Nanobody variants against a WYL domain-containing protein

The target was a WYL domain-containing protein from Companilactobacillus.

Target sequence: MQKIQNDYEKNYHDIKFECTLTKLGVELFYKNNYPNMYLKKVNKVYYLYGGYNQEEFDYMVQYLITLGNNVKINYPQELKDAYLAELKRIIAQY

Starting nanobody, numbered sequentially along the chain: QVQLVESGGGLVQAGGSLRLSCAASGITISKLTMAWYRQDPGKQRALVARIYDNGFPLYDDSVKGRFTISRDNAKNTVHLQMNSLKPEDTAVYYCNADDDDTDEDYWGQGTQVTVSS

Predicted structure:
């Protein structure tokens, strides 16, 4: 396995994130995945992880919104904050 | 029998560095997700850093930029390089290995890190 080369290729997407997914969240990810995102089960929990760059930030937030209550953002804090802010804006429409 | 043995902990002044090592035996780590956790008295273990089987590293926001997790599959070891240490980094640090195929989780004995001001 070429782990060093895989790490090099991820450097363009240098902001690292991790989320927890429900089983339904895993199914939703497989139906409409996003580049540079990977899925792994660790300690019986499904994790979605990968990298993004600052230009992708808003698109990333909108993608995670599509997962609904099937995603929990663990890292980084700025992604979590933006996700929660978007939820507040959605709620304010009602 | 699977064993994870941590080493490299100790007492260090604030601003200093430590390198933790985790040597695995009885299991090959190349396909495992490896991690370092910390535990404060009376609290649950908290993730410090994770390195997935594909080599992708992830850090808790509190250590990002200061700590580096690495794996050496040939030597069957995982390391945590801890730079710019702060008193709040004081904790017992545990090595963790997770085998997705067997749903088995393995833990080391822990190594104490103490950072004095």

All structures and binding outcomes here were predicted from models of the target and binder together, and none was measured.

The first mutant carried p.Asp105Gln in the binder's CDR3, and its predicted affinity was about that of the starting design. Glutamine rested against target Asn43 as aspartate had, suggesting that this contact did not need a negative charge. The starting design remained the current lead.

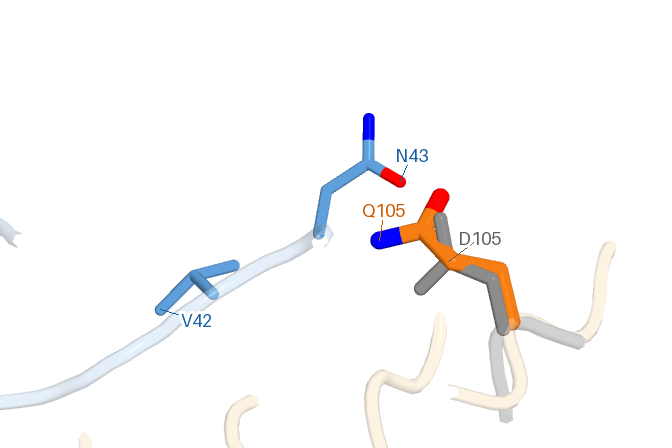
The p.Asp105Gln replacement near target Val42 and Asn43, with the old side chain in gray, the new one in orange and target residues in blue. Throughout, dashed lines are the polar contacts of just the one model drawn; only those that persist from model to model count as bonds in the text.

With p.Phe56His and p.Pro57Tyr in CDR2, predicted binding was far weaker. Binder Phe56 had lain against target Lys16, Tyr49 and Gly50, with Pro57 also touching Lys16. The mutant could not be placed reliably on the target. A smaller, more polar ring and the loss of proline's backbone constraint were both possible causes.

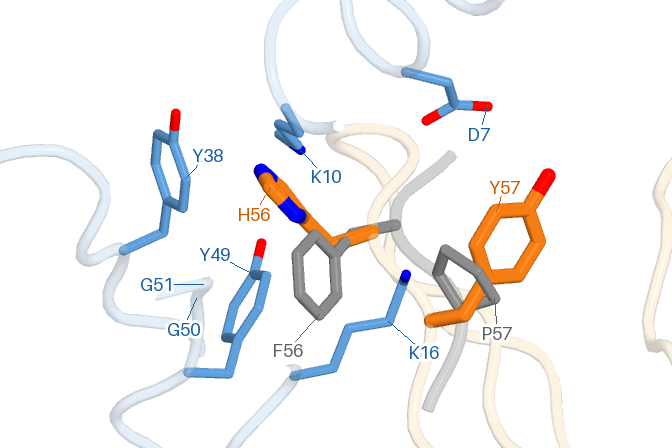
The p.Phe56His and p.Pro57Tyr replacements laid onto the earlier pose, near target Lys16, Tyr49 and Gly50.

The CDR2 pair p.Asn54Gln and p.Pro57Trp underperformed heavily in silico and gave no dependable complex. Binder Asn54 had hydrogen-bonded to target Tyr49, a bond that a longer amide might not preserve. This mutant also traded the proline beside target Lys16 for a bulky aromatic, which cast suspicion on that change without isolating it.

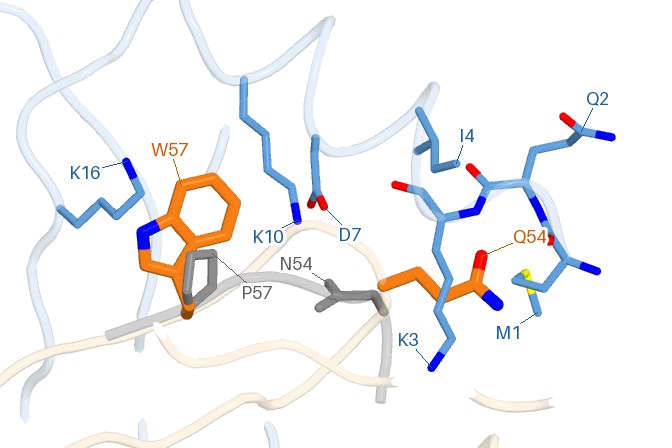
The p.Asn54Gln and p.Pro57Trp replacements laid onto the earlier pose, near target Asp7, Lys10 and Lys16.

Predicted affinity fell sharply with p.Leu58Arg in CDR2. Leucine had touched target Lys16, Phe17, Glu18 and Tyr75. Arginine kept Glu18 and Tyr75 and formed a salt bridge with the former. Although binder Arg50 and Tyr52 gained contacts with target Tyr47 and Val42, respectively, binder Pro57 left Lys16 and framework Asp60 lost its hydrogen bond and packing with Tyr75. The long, charged side chain apparently cost its neighbors more than the salt bridge returned.

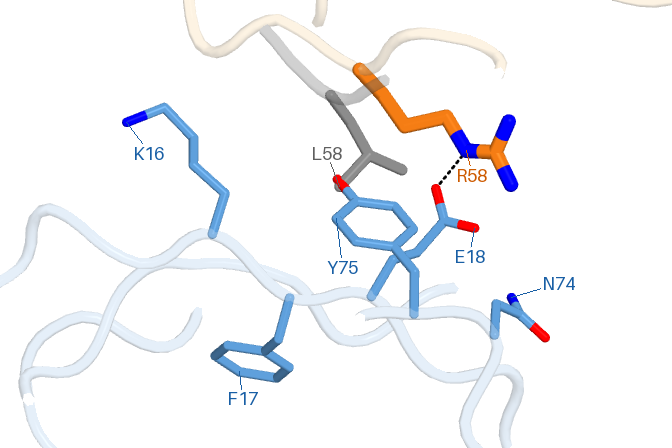
The p.Leu58Arg replacement beside target Lys16, Phe17, Glu18 and Tyr75.

Combining p.Tyr52Met and p.Asn54Thr in CDR2 made predicted binding much weaker. Binder Tyr52 had hydrogen-bonded to target Glu18 while lying against Lys40 and Tyr49, and binder Asn54 had bonded to Tyr49. No trustworthy arrangement emerged for the mutant. Methionine lacks the ring and hydroxyl, and threonine has a shorter reach than asparagine, so either could have been responsible.

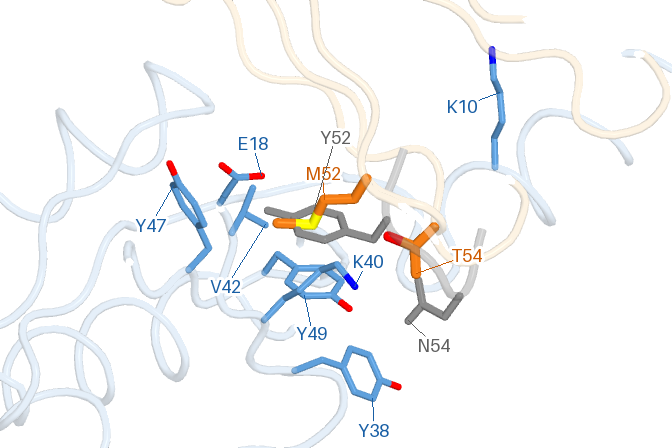
The p.Tyr52Met and p.Asn54Thr replacements near target Glu18, Lys40 and Tyr49.

The p.Leu58Ile mutant outperformed the starting design in silico. Isoleucine kept the contacts with target Glu18 and Tyr75 but gave up Lys16 and Phe17, while binder Arg50 gained packing against target Tyr47. Arginine at position 58 had produced that gain too, so it was not a sufficient explanation. More plausibly, the compact, branched hydrophobe fitted without disturbing binder Pro57 and Asp60. This mutant became the current lead.

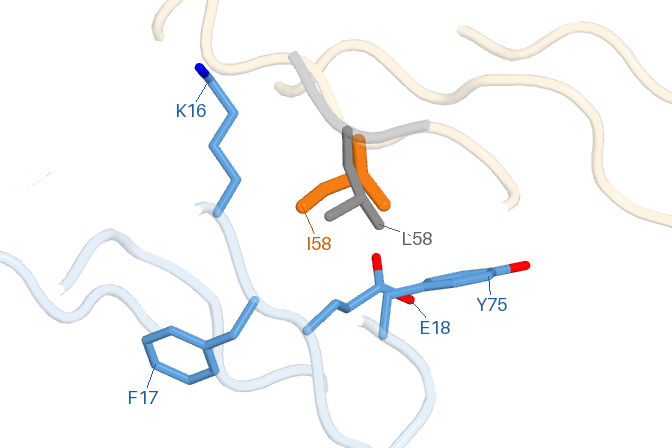
The p.Leu58Ile replacement beside target Lys16, Phe17, Glu18 and Tyr75.

In CDR1, p.Lys31Trp with p.Thr33Asp brought a large fall in predicted affinity, and the binding mode was left uncertain. Binder Lys31 had only grazed target Lys40, whereas Thr33 had sat against target Val42. A carboxylate beside that nonpolar valine would be expected to fit poorly, but the added bulk of tryptophan could also have mattered.

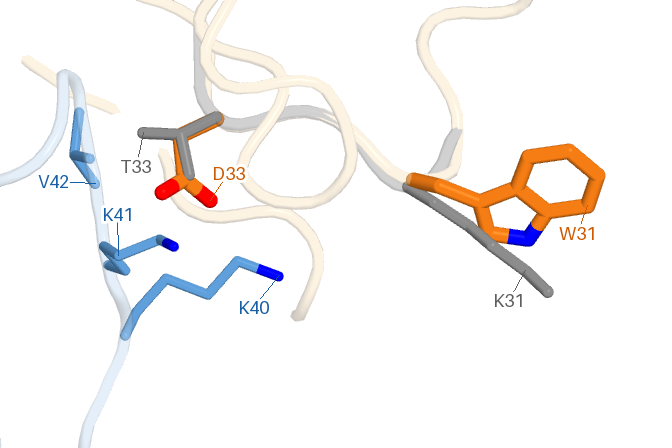
The p.Thr33Asp and p.Lys31Trp replacements laid onto the earlier pose, near target Lys40, Lys41 and Val42.

The p.Ile58Lys mutant bound far more weakly than the current lead in the predictions. Lysine formed a salt bridge with target Glu18 but lost isoleucine's contact with Tyr75. That tyrosine also lost its packing with binder framework Leu47 and its hydrogen bond to Asp60, and binder Pro57 came away from target Lys16. As with arginine, pairing with the glutamate seemed a poor trade for the surrounding contacts.

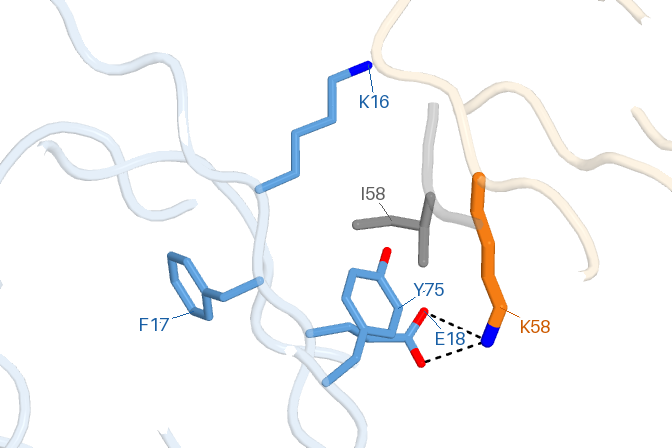
The p.Ile58Lys replacement beside target Lys16, Phe17, Glu18 and Tyr75.

Introducing p.Arg50His in CDR2 and p.Asp98Phe in CDR3 lowered predicted affinity steeply. Binder Arg50 had formed a salt bridge with target Glu18 and touched Tyr47. Binder Asp98 had lain against target Val42 and Asn43, hydrogen-bonding to the latter's backbone. The mutant had no credible docked structure. Short, mostly neutral histidine was unlikely to keep the salt bridge, and a phenylalanine side chain could not keep the hydrogen bond.

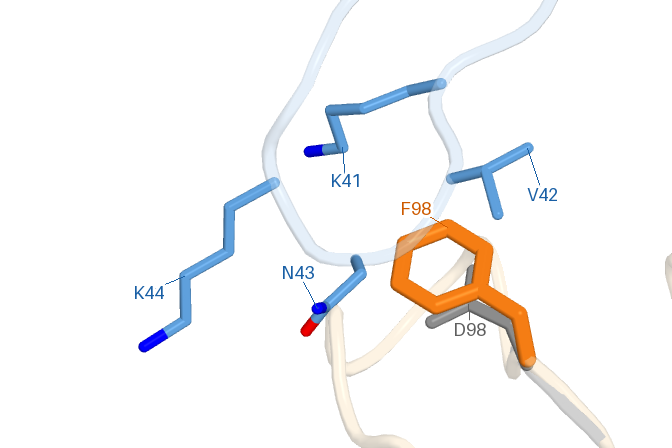
The p.Asp98Phe replacement laid onto the earlier pose, near target Val42 and Asn43.

With p.Tyr59Met in CDR2 and p.Asp105Gln in CDR3, predicted affinity rose. Methionine only brushed target Tyr75, as tyrosine had, and glutamine retained the contact with target Asn43. Elsewhere, binder Asp100 gained packing against target Lys40. These small changes did not clearly explain the rise. The glutamine alone had been neutral, but in a different background, so neither replacement could be credited separately. Both were carried forward with Ile58 in the current lead.

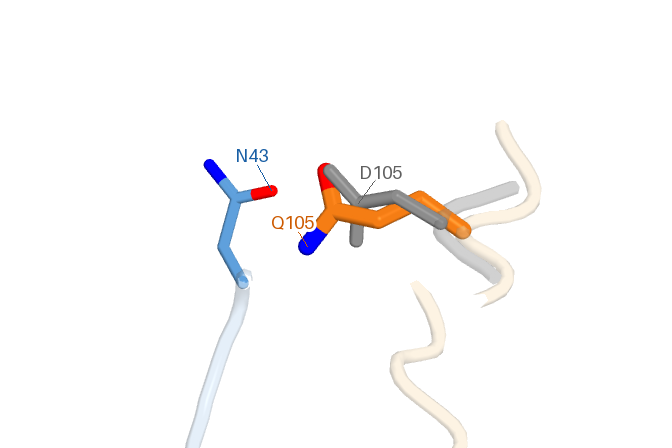
The p.Asp105Gln replacement beside target Asn43.

Pairing p.Phe56Ile with the reversion p.Met59Tyr left predicted binding essentially unchanged. Binder Ile56 kept target Tyr49 and reached Tyr38 in place of Lys16 and Gly50. Binder Ile58 picked up Lys16, while Arg50 lost target Tyr47. The restored Tyr59 again made only marginal contact with target Tyr75. The gains and losses appeared to balance, and the current lead was retained.

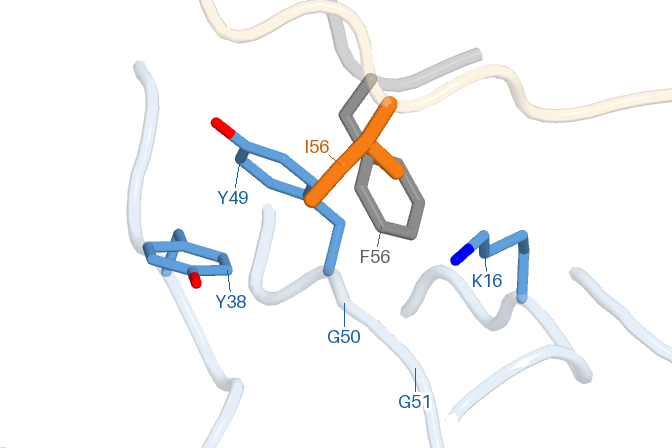
The p.Phe56Ile replacement near target Lys16, Tyr38, Tyr49 and Gly50.

The p.Tyr52Trp mutant underperformed the current lead in silico. The larger ring touched target Glu18, Lys40, Val42, Tyr47 and Tyr49 but lacked tyrosine's hydrogen bond to Glu18. The backbone of binder Lys31 gained a hydrogen bond to Lys40, and binder Arg50 and Asp53 added packing against Glu18 and Lys40, respectively. However, Arg50 lost Tyr47, and target Tyr49 lost both its hydrogen bond to binder Asn54 and its contact with Phe56. Broader coverage apparently did not repay those specific interactions.

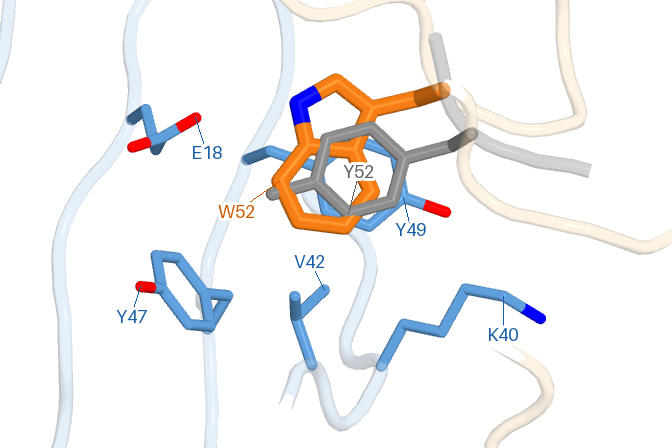
The p.Tyr52Trp replacement among target Glu18, Lys40, Val42, Tyr47 and Tyr49.

Predicted affinity held steady with p.Ser30Arg in CDR1 and p.Glu104Lys in CDR3. Neither binder position engaged the target persistently before or after, which probably explained why the added positive charge was tolerated. The pair was not carried forward.

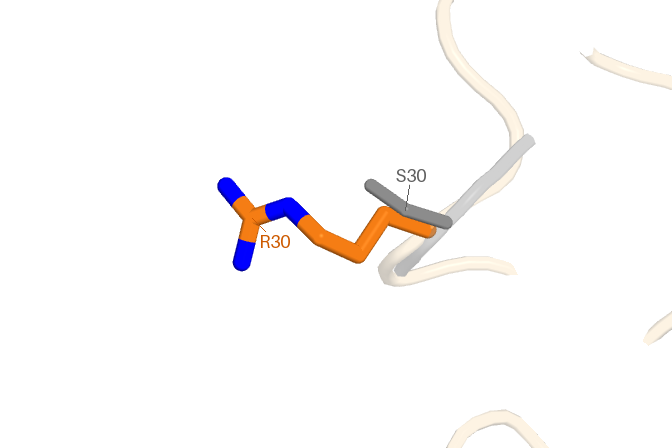
The p.Ser30Arg replacement, with no target residue close enough to be drawn.

On its own, p.Phe56Ile performed about as well as the current lead in silico. Isoleucine again exchanged target Lys16 and Gly50 for Tyr38 while keeping Tyr49, binder Ile58 reached Lys16, and binder Arg50 lost target Tyr47. An aliphatic side chain thus seemed able to stand in for the ring. The similar result with Tyr59 restored also argued against a large effect of Met59 alone. The current lead kept Phe56.

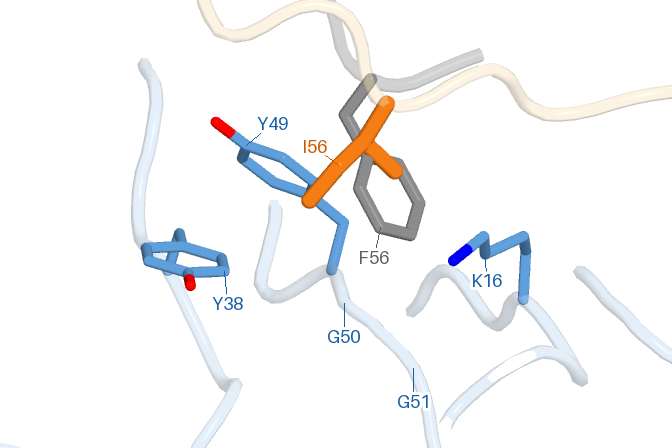
The p.Phe56Ile replacement near target Lys16, Tyr38, Tyr49 and Gly50.

Together, p.Phe56Arg in CDR2 and p.Asp103Ile in CDR3 weakened predicted binding greatly, leaving no reliable model of the complex. Arginine put a positive charge where phenylalanine had met target Lys16, Tyr49 and Gly50. Isoleucine removed the binder carboxylate that had paired with target Lys41 and rested against Lys44. Both changes looked unfavorable near these lysines, and their effects could not be separated.

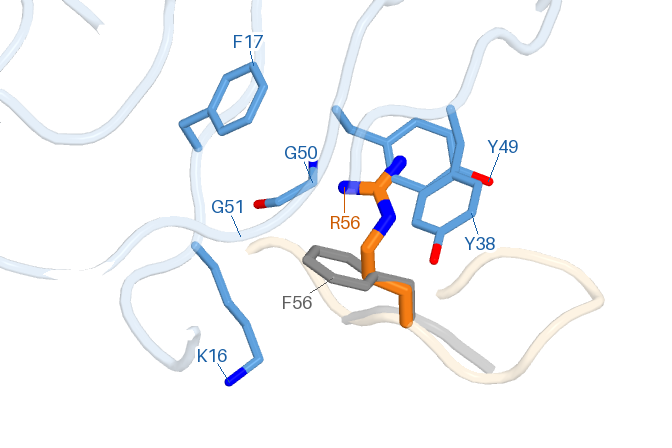
The p.Phe56Arg replacement laid onto the earlier pose, near target Lys16, Tyr38, Tyr49 and Gly50.

A mutant with p.Arg50Ile and p.Asn54Ser in CDR2 fell far below the current lead in predicted affinity, and its position on the target was unresolved. Binder Arg50 had paired with target Glu18 and touched Tyr47, while Asn54 had bonded to and rested against target Tyr49. Isoleucine could form no salt bridge, and serine may have been too short to reach the tyrosine. The pair was dropped.

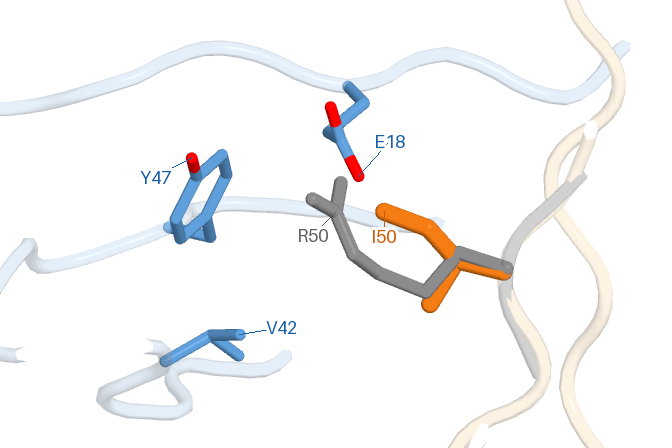
The p.Arg50Ile replacement laid onto the earlier pose, near target Glu18, Val42 and Tyr47.

The best design overall carried p.Leu58Ile, p.Tyr59Met and p.Asp105Gln. Its predicted binding was far stronger than that of the starting nanobody, and its interface was modeled with confidence.

Final sequence: QVQLVESGGGLVQAGGSLRLSCAASGITISKLTMAWYRQDPGKQRALVARIYDNGFPIMDDSVKGRFTISRDNAKNTVHLQMNSLKPEDTAVYYCNADDDDTDEQYWGQGTQVTVSS

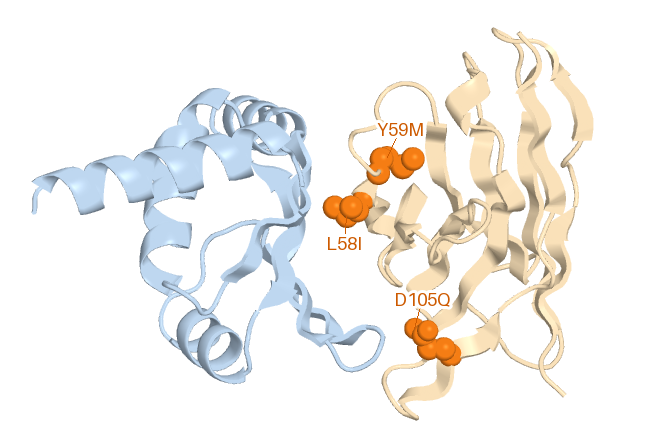
The whole final complex, with the target in pale blue, the binder in pale orange and the side chains that differ from the start as orange spheres.

The predictions favored a binder whose CDR2 covered the target strands bearing Lys16, Glu18 and Tyr49. The clearest preference was for a compact hydrophobe at binder position 58, with isoleucine ahead of leucine, alongside framework Leu47 and Asp60 at target Tyr75. Binder Tyr52, with its hydrogen bond to Glu18, was preferred to tryptophan, and position 56 accepted either phenylalanine or isoleucine. Binder Arg50, Asn54, Pro57 and Thr33 looked worth keeping, though each was replaced only in combination.

Along the target's Lys40 to Lys44 stretch, the favored design presented carboxylates: binder Asp53 and Asp100 paired with Lys40, Asp103 paired with Lys41, and Asp98 bonded to the Asn43 backbone. Binder positions 30, 59, 104 and 105 appeared more permissive. The predictions argued against long, positive side chains at position 58, and against adding bulk or a salt bridge at the expense of existing hydrogen bonds and neighboring contacts.